The target is a DUF1871 family protein from an Ignavibacteria bacterium.

Target sequence: MSKYLFNKINEILARWNPLDVPHFIASDEYKSYVNDIVSQGKDFDKIRSELKRILVDQMGLTFSDDIPEHSLDLDNVAKEIFNVL

Starting minibinder: SSEALVRAFRRAVARDVARLEAEGDPELARRAEEFLSAGTAEEQDRVFLESIRDPAFRRMALEILRELLSEPGFNDAQKRALRKLRRLVESQ

A model of the two together, with the target as the first chain:
């Protein structure tokens, strides 16, 4: 994976900032997830599922597809990632 | 309950301003008020990083972070982020 692609995905995750950490921490906080996301390939559904897994299982956050705000937010992040892969 | 980390920290600083004025540390109170007056997230981050260069502000920040880490309001991932913030503050 190129440094350019790594940085682009990390920037998307840091801007998303689901843990609501200070922005100067955010660029470092989400780096560990980039490889797992990129490994899904250019596949929207696989990217979205991996983001959901990370959100719920790794970050311990509440998520429900039945809540439109949760679903739309996740769709938007997955779409941004899909578009740069 | 999930609470924004930045919001929780800023609320604790605001709580402490009145106590700092009462305890006779008006320079730290003034610096804390400057920190709270920053408008944008980018400005808040810059002012925070400048403020922790001051030893008194840094000690106050570390005390607040210790309190937040001991409270039951944050999950494990949020506590990891708070500990990263503490290490950054300690490294100044």
């Amino acid at each position: 994976m190129s440094k350019y692609l790594f940085n682009k995905i990390n920037e998307i995750l840091a801007r998303w900032n689901p843990l609501d950490v200070p922005h100067f921490i955010a660029s470092d906080e989400y780096k560990s997830y980039v490889n797992d996301i990129v490994s899904q390939g250019k596949d929207f559904d696989k990217i979205r599922s991996e983001l959901k897994r990370i959100l719920v299982d790794q970050m311990g956050l509440t998520f429900s597809d039945d809540i439109p705000e949760h679903s739309l937010d996740l769709d938007n992040v997955a779409k941004e990632i899909f578009n740069v892969l | 309950s999930s609470e924004a980390l930045v919001r929780a920290f800023r609320r604790a600083v605001a709580r402490d301003v009145a106590r700092l004025e009462a305890e006779g540390d008006p320079e730290l109170a003034r610096r804390a008020e400057e920190f709270l007056s920053a408008g944008t997230a980018e400005e808040q981050d810059r002012v925070f990083l400048e403020s922790i260069r001051d030893p008194a502000f840094r000690r106050m920040a570390l005390e607040i972070l210790r309190e937040l880490l001991s409270e039951p309001g944050f999950n494990d991932a949020q506590k990891r982020a708070l500990r990263k913030l503490r290490r950054l503050v300690e490294s100044q």

Every structure and every effect on binding described here was computed, with no experiment behind it.

## Mutant 1: A4G

Binder A4, in the loop before helix 1, rested against target D20. Introducing A4G improved the predicted affinity, and the mutant became the incumbent. G4 only grazed target L19 and D20, but the backbone of binder L5 and V6 gained hydrogen bonds to D20. Removing the methyl group probably let the two main chains meet.

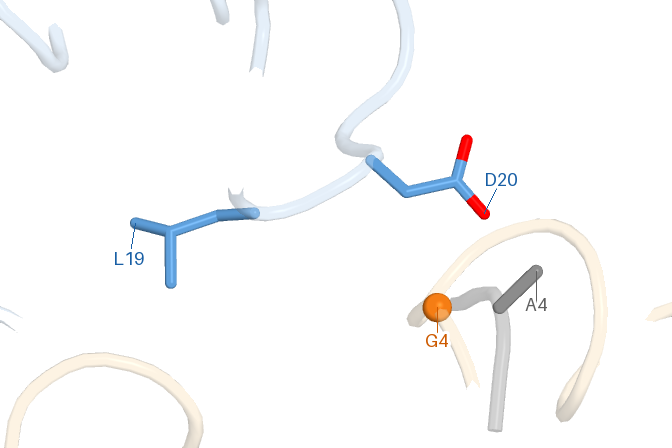
A4G beside target L19 and D20, with the old side chain gray, the new one orange and target residues blue. These views use one predicted model apiece and draw its polar contacts as dashes; a bond that most other predictions lack is treated as absent in the text.

## Mutant 2: L5A/A81D/K84R

Binder L5 made backbone hydrogen bonds with target L19 and D20, A81 brushed target V21 and E29, and K84 formed a salt bridge with E29. Against the incumbent, this mutant likely lost heavily on binding. It had no reliable placement. Repulsion between D81 and target E29 is one possible cause.

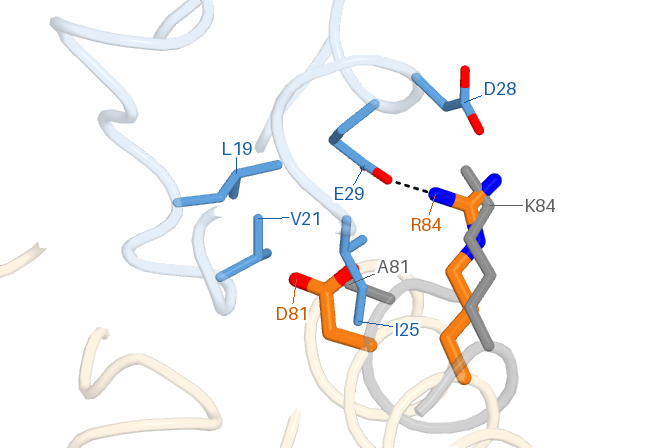
K84R and A81D near target V21, I25, D28 and E29.

## Mutant 3: D45M

Binder D45, in helix 3, lay against target P22, H23 and F24, hydrogen bonding to the backbone of the last two. The predicted outcome was a loss of binding. The complex could not be modelled with confidence, perhaps because methionine cannot replace aspartate's polar contacts.

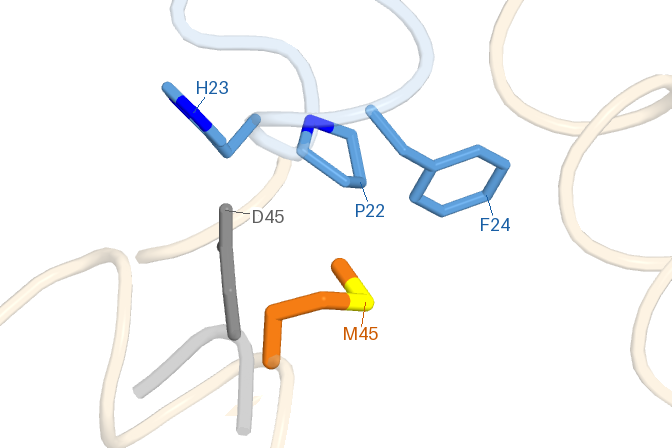
D45M beside target P22, H23 and F24.

## Mutant 4: K84R

Binder K84, in helix 5, paired with target E29. With K84R, the modelled binder gripped about the same, so lysine stayed. Arginine kept the salt bridge and reached target I25 and D28, while binder R80 lost its bridge to E29 and L85 left I25. These changes may have cancelled out.

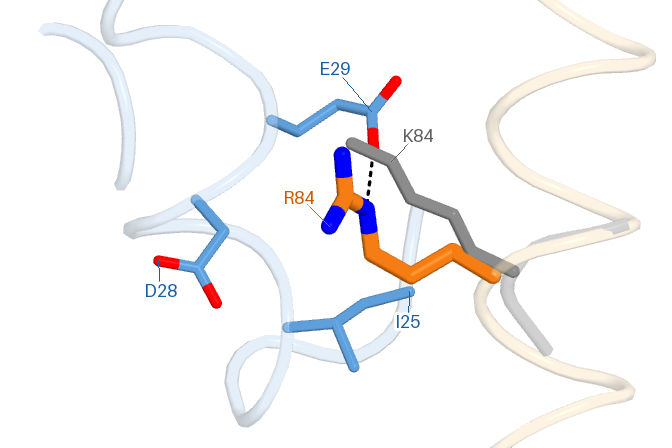
K84R beside target I25, D28 and E29.

## Mutant 5: S1N/G24S/N75T

Binder S1 and G24 had no lasting target contact, while loop residue N75 hydrogen bonded to the backbone of target M59 and G60. Together the swaps improved the predicted affinity, and all were carried forward. T75 kept the bond to M59 and nestled against M59 and G60, N1 grazed target L61, and S24 stayed clear. Binder S2 gained hydrogen bonds to target T62 and Q78 met L61, though some contacts with target P22 and F24 lapsed. Better engagement of the target's M59–T62 loop may explain the gain, but no swap can be credited alone.

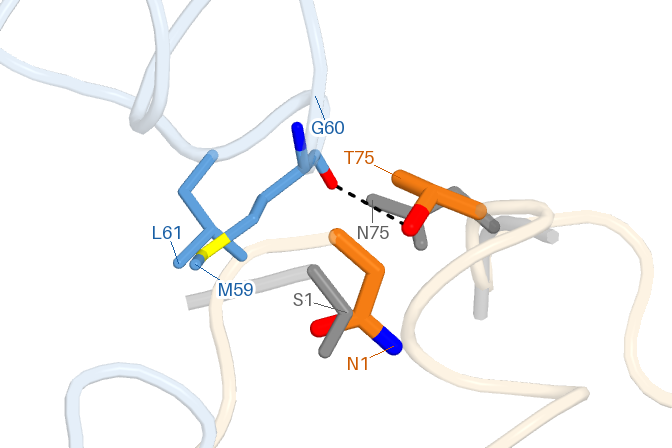
N75T and S1N near target M59, G60 and L61.

## Mutant 6: N1E

Binder N1 lightly touched target L61. Against the new incumbent, N1E likely lost on binding. Glutamate settled against target T62, and binder S2's hydrogen bonds to that residue disappeared, suggesting that it displaced a more useful contact.

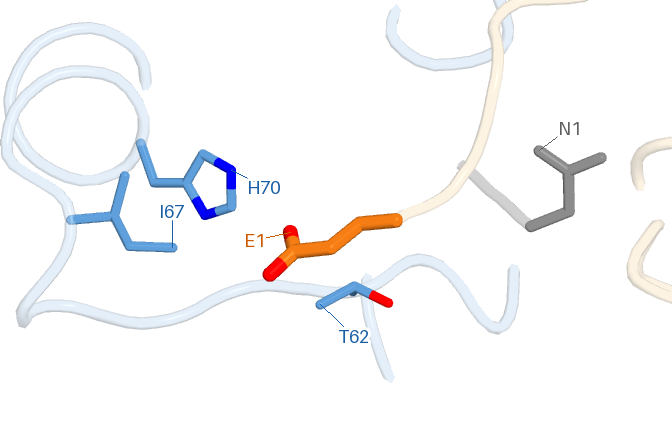
N1E near target T62, I67 and H70, with the old binder laid onto the new pose.

## Mutant 7: D45L/L85F/L88K

Binder D45 lay along target P22–F24 and bonded to the H23 backbone, L85 touched target I25, and L88 touched F24. The computed outcome was a large loss of binding. L45 retained only contact with F24, F85 spread across P22, F24 and I25, and K88 stayed against F24. The missing hydrogen bond and a charge beside the aromatic ring are both plausible costs.

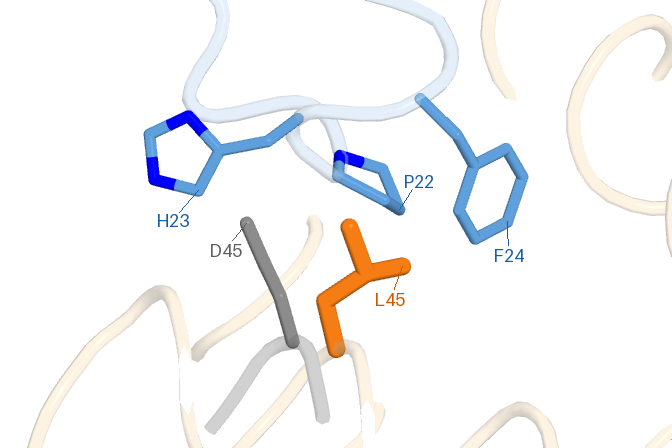
D45L beside target P22, H23 and F24.

## Mutant 8: L5S/A41L/T75H

Binder L5 paired its backbone with target L19 and D20, A41 skimmed target H23, and T75 held target M59 and G60. With these swaps, the binder was predicted to grip far worse. No dependable pose emerged, leaving the cause unresolved.

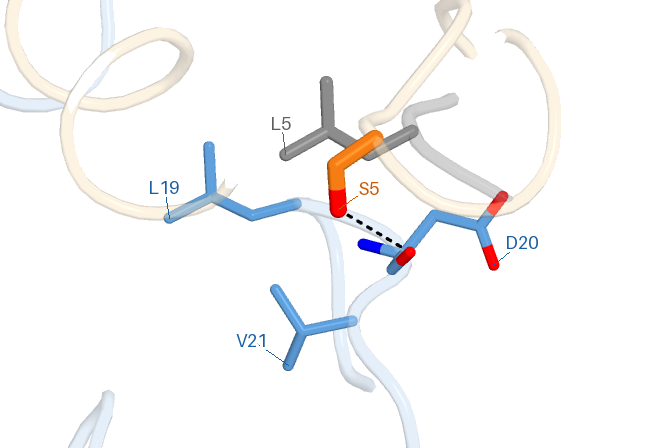
L5S near target L19, D20 and V21.

## Mutant 9: S2K/A41F/K84V

Binder S2 hydrogen bonded to target T62, A41 sat at the edge of target H23, and K84 bridged to target E29. The swaps severely compromised the predicted affinity. The pose was uncertain, but valine cannot form a salt bridge, and lysine would be a poor mimic of serine's short hydroxyl side chain.

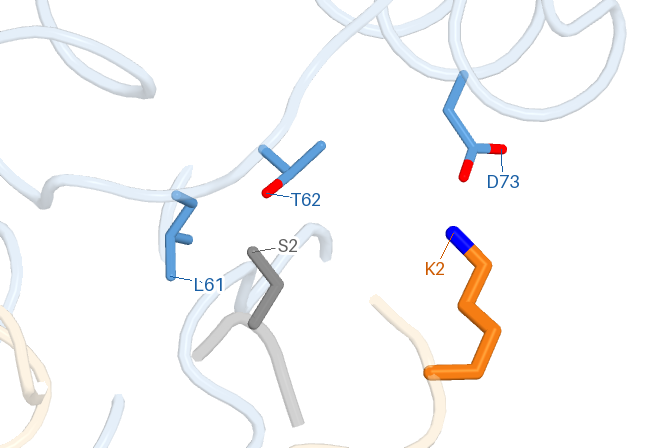
S2K near target L61, T62 and D73, with the mutant laid onto the earlier design's pose.

## Mutant 10: A81K

Binder A81, in helix 5, made only glancing contact with target V21 and E29. Against the incumbent, A81K likely lost on binding by a wide margin, and it could not be placed reliably. Although lysine complements E29 in charge, the site probably lacks room for a long side chain.

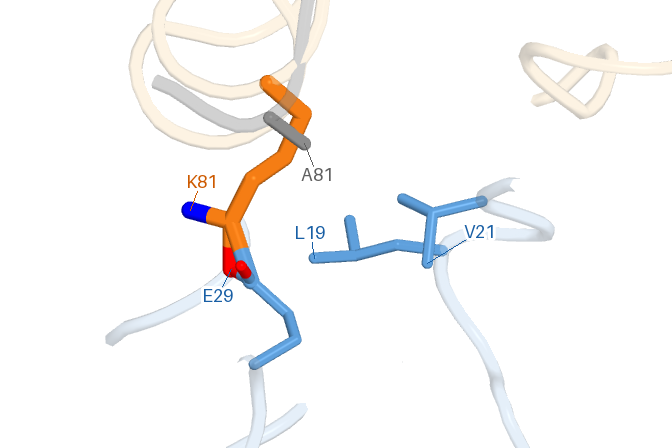
A81K near target L19, V21 and E29.

## Mutant 11: N1Y/Q78F/L85F

Binder N1 grazed target L61, Q78 leaned on it, and L85 touched target I25. The predicted outcome was a steep loss of binding. The added rings may have crowded the interface, but there was no trustworthy structure to show it.

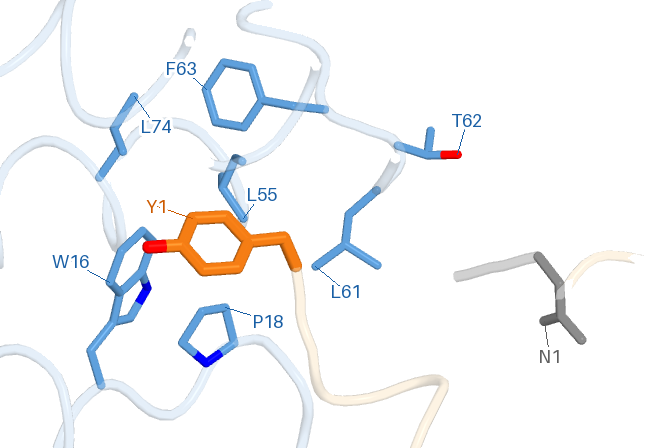
N1Y near target L61, T62 and F63, with the mutant laid onto the earlier design's pose.

## Mutant 12: F48W/A77K/A81R

Binder F48 lay against target F24, A77 against target M59, and A81 just within reach of target V21 and E29. With this set, the modelled grip was far worse. Yet W48 added target P22, K77 added target L19, and R81 formed a salt bridge with E29. Binder D45 left P22 and L85 left target I25, but the contacts do not explain so large a drop.

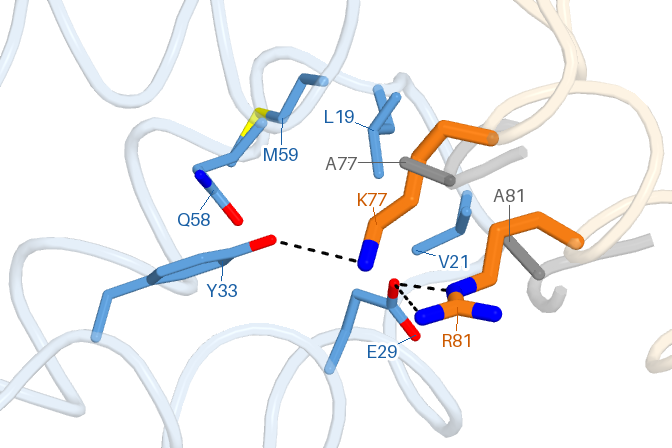
A77K and A81R near target L19, V21, E29 and M59.

## Mutant 13: N1M/L5R/L88E

Binder N1 brushed target L61, L5 bonded through its backbone to target L19 and D20, and L88 covered target F24. These swaps sharply reduced the predicted affinity, and the binder's position was left in doubt. Replacing leucines with charged residues may have spoiled nonpolar packing.

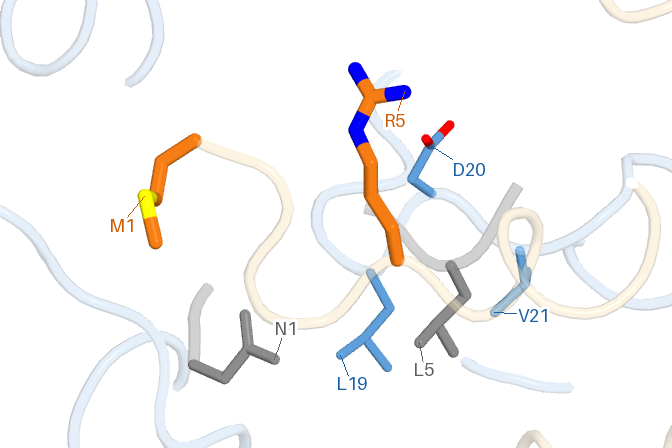
L5R and N1M with target L19, D20 and V21.

## Mutant 14: D45M/T75L/A81H

Binder D45 and T75 hydrogen bonded to the backbone of target H23 and M59 respectively, and A81 skirted target V21 and E29. Against the incumbent, this mutant likely lost badly on binding, with no credible pose. D45M and enlargement of A81 had each been unfavorable alone, so T75L's share is unknown.

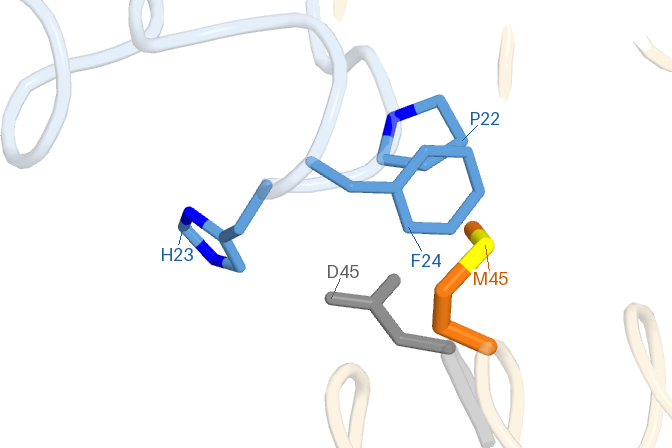
D45M near target P22, H23 and F24, with the mutant laid onto the earlier design's pose.

## Mutant 15: F48I/T75V/A81Q

Binder F48 touched target F24, T75 bonded to target M59, and A81 lay lightly against target V21 and E29. The outcome was a large predicted loss of binding. I48 touched F24 and target P22, and Q81 hydrogen bonded to E29, but V75, lacking threonine's hydroxyl, lost the M59 bond. Binder S2's bonds to target T62 and L5's to target L19 also vanished, suggesting an unfavorable shift of the whole binder.

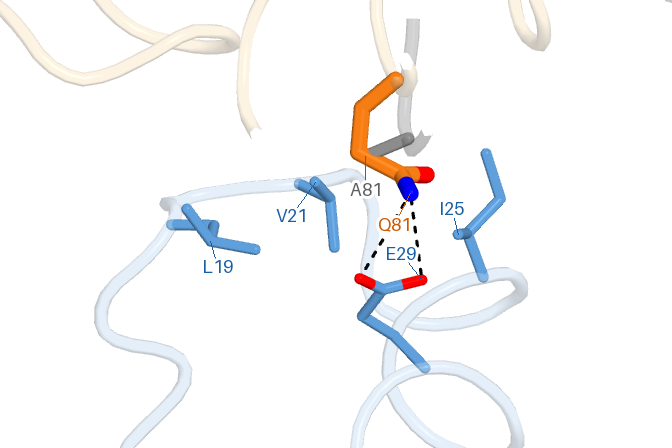
A81Q near target L19, V21, I25 and E29.

## Mutant 16: L5I/D45Q/K84R

Binder L5 paired with the target L19–D20 backbone, D45 held target P22–F24, and K84 bridged to target E29. With these swaps, the binder was expected to grip far worse. I5 kept the backbone bonds, Q45 bonded to the backbone of H23 and F24, and R84 kept the bridge, while binder Q78 left target L61. The contacts hardly account for the loss. K84R had been neutral earlier, which casts suspicion on the other swaps.

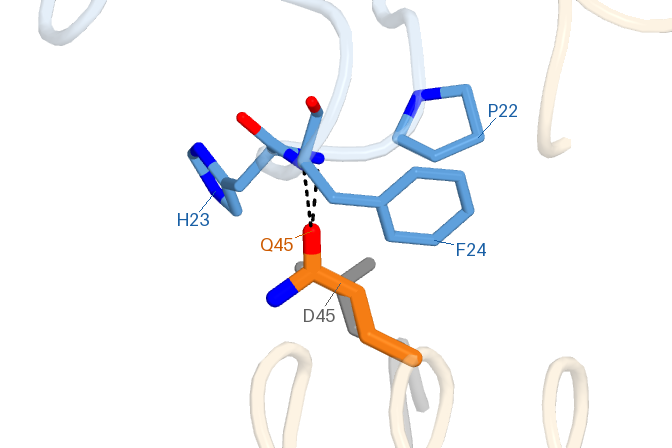
D45Q beside target P22, H23 and F24.

## Mutant 17: M60F

Binder M60, in helix 4, had no persistent contact with the target. Introducing M60F improved the predicted affinity, and it joined the incumbent. F60 also stayed off the target, but binder L85 regained contact with target F24. The effect was presumably indirect, perhaps through packing among the binder's helices.

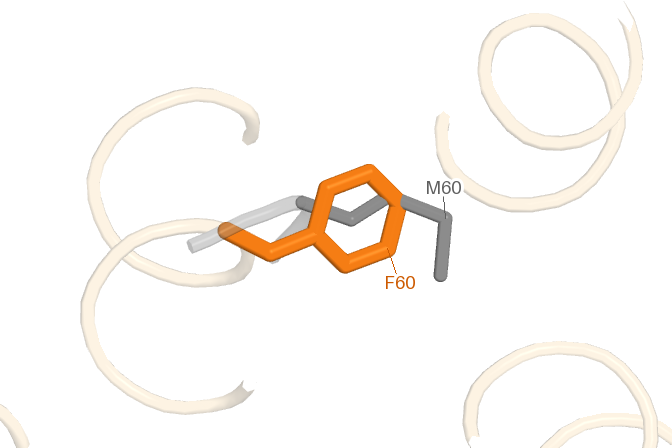
M60F, with no target residue close enough to be drawn.

## Mutant 18: L5F

Binder L5, in helix 1, made backbone hydrogen bonds with target L19 and D20. Against the incumbent, L5F likely lost heavily on binding. The ring lay across target D20, V21 and P22, and bonding to D20 survived, but the bond to L19 did not. Its bulk probably disturbed the main-chain pairing.

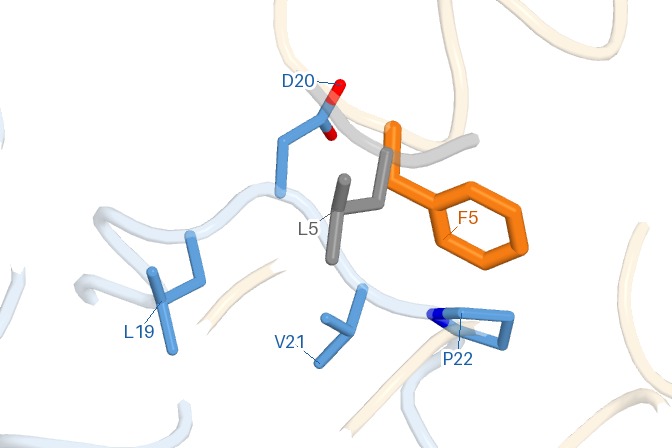
L5F beside target L19, D20, V21 and P22.

## The design and the target's preferences

The best design overall was mutant 17, carrying S1N/A4G/G24S/M60F/N75T. It had a confidently modelled interface and was predicted to bind far better than the start.

Final sequence: NSEGLVRAFRRAVARDVARLEAESDPELARRAEEFLSAGTAEEQDRVFLESIRDPAFRRFALEILRELLSEPGFTDAQKRALRKLRRLVESQ

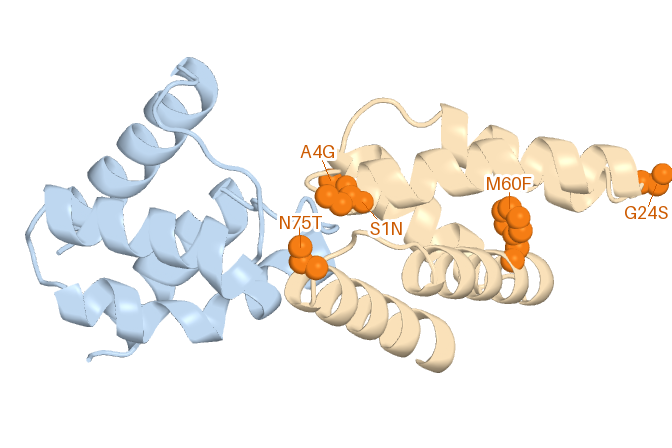
The final complex, target pale blue and binder pale orange, with side chains that differ from the start as orange spheres.

The predictions favor close backbone contact between binder residues 5–7 and target L19 and D20, with glycine at binder position 4 and leucine at 5. Target F24 and I25 anchor a nonpolar patch served by binder F48, L49, L85 and L88, although none of these was varied alone. Short polar side chains supply the surrounding hydrogen bonds: binder S2 to target T62, D45 to the H23 backbone, and T75 to the M59 backbone. Lysine or arginine at binder position 84 suits target E29, and phenylalanine is favored at binder position 60, away from the interface.

The predictions argue against glutamate at binder position 1, phenylalanine at 5 and methionine at 45. They also favor keeping A81: every mutant that enlarged it fared far worse, though only lysine was tried alone. Extra contacts from larger side chains were no guarantee of better predicted binding.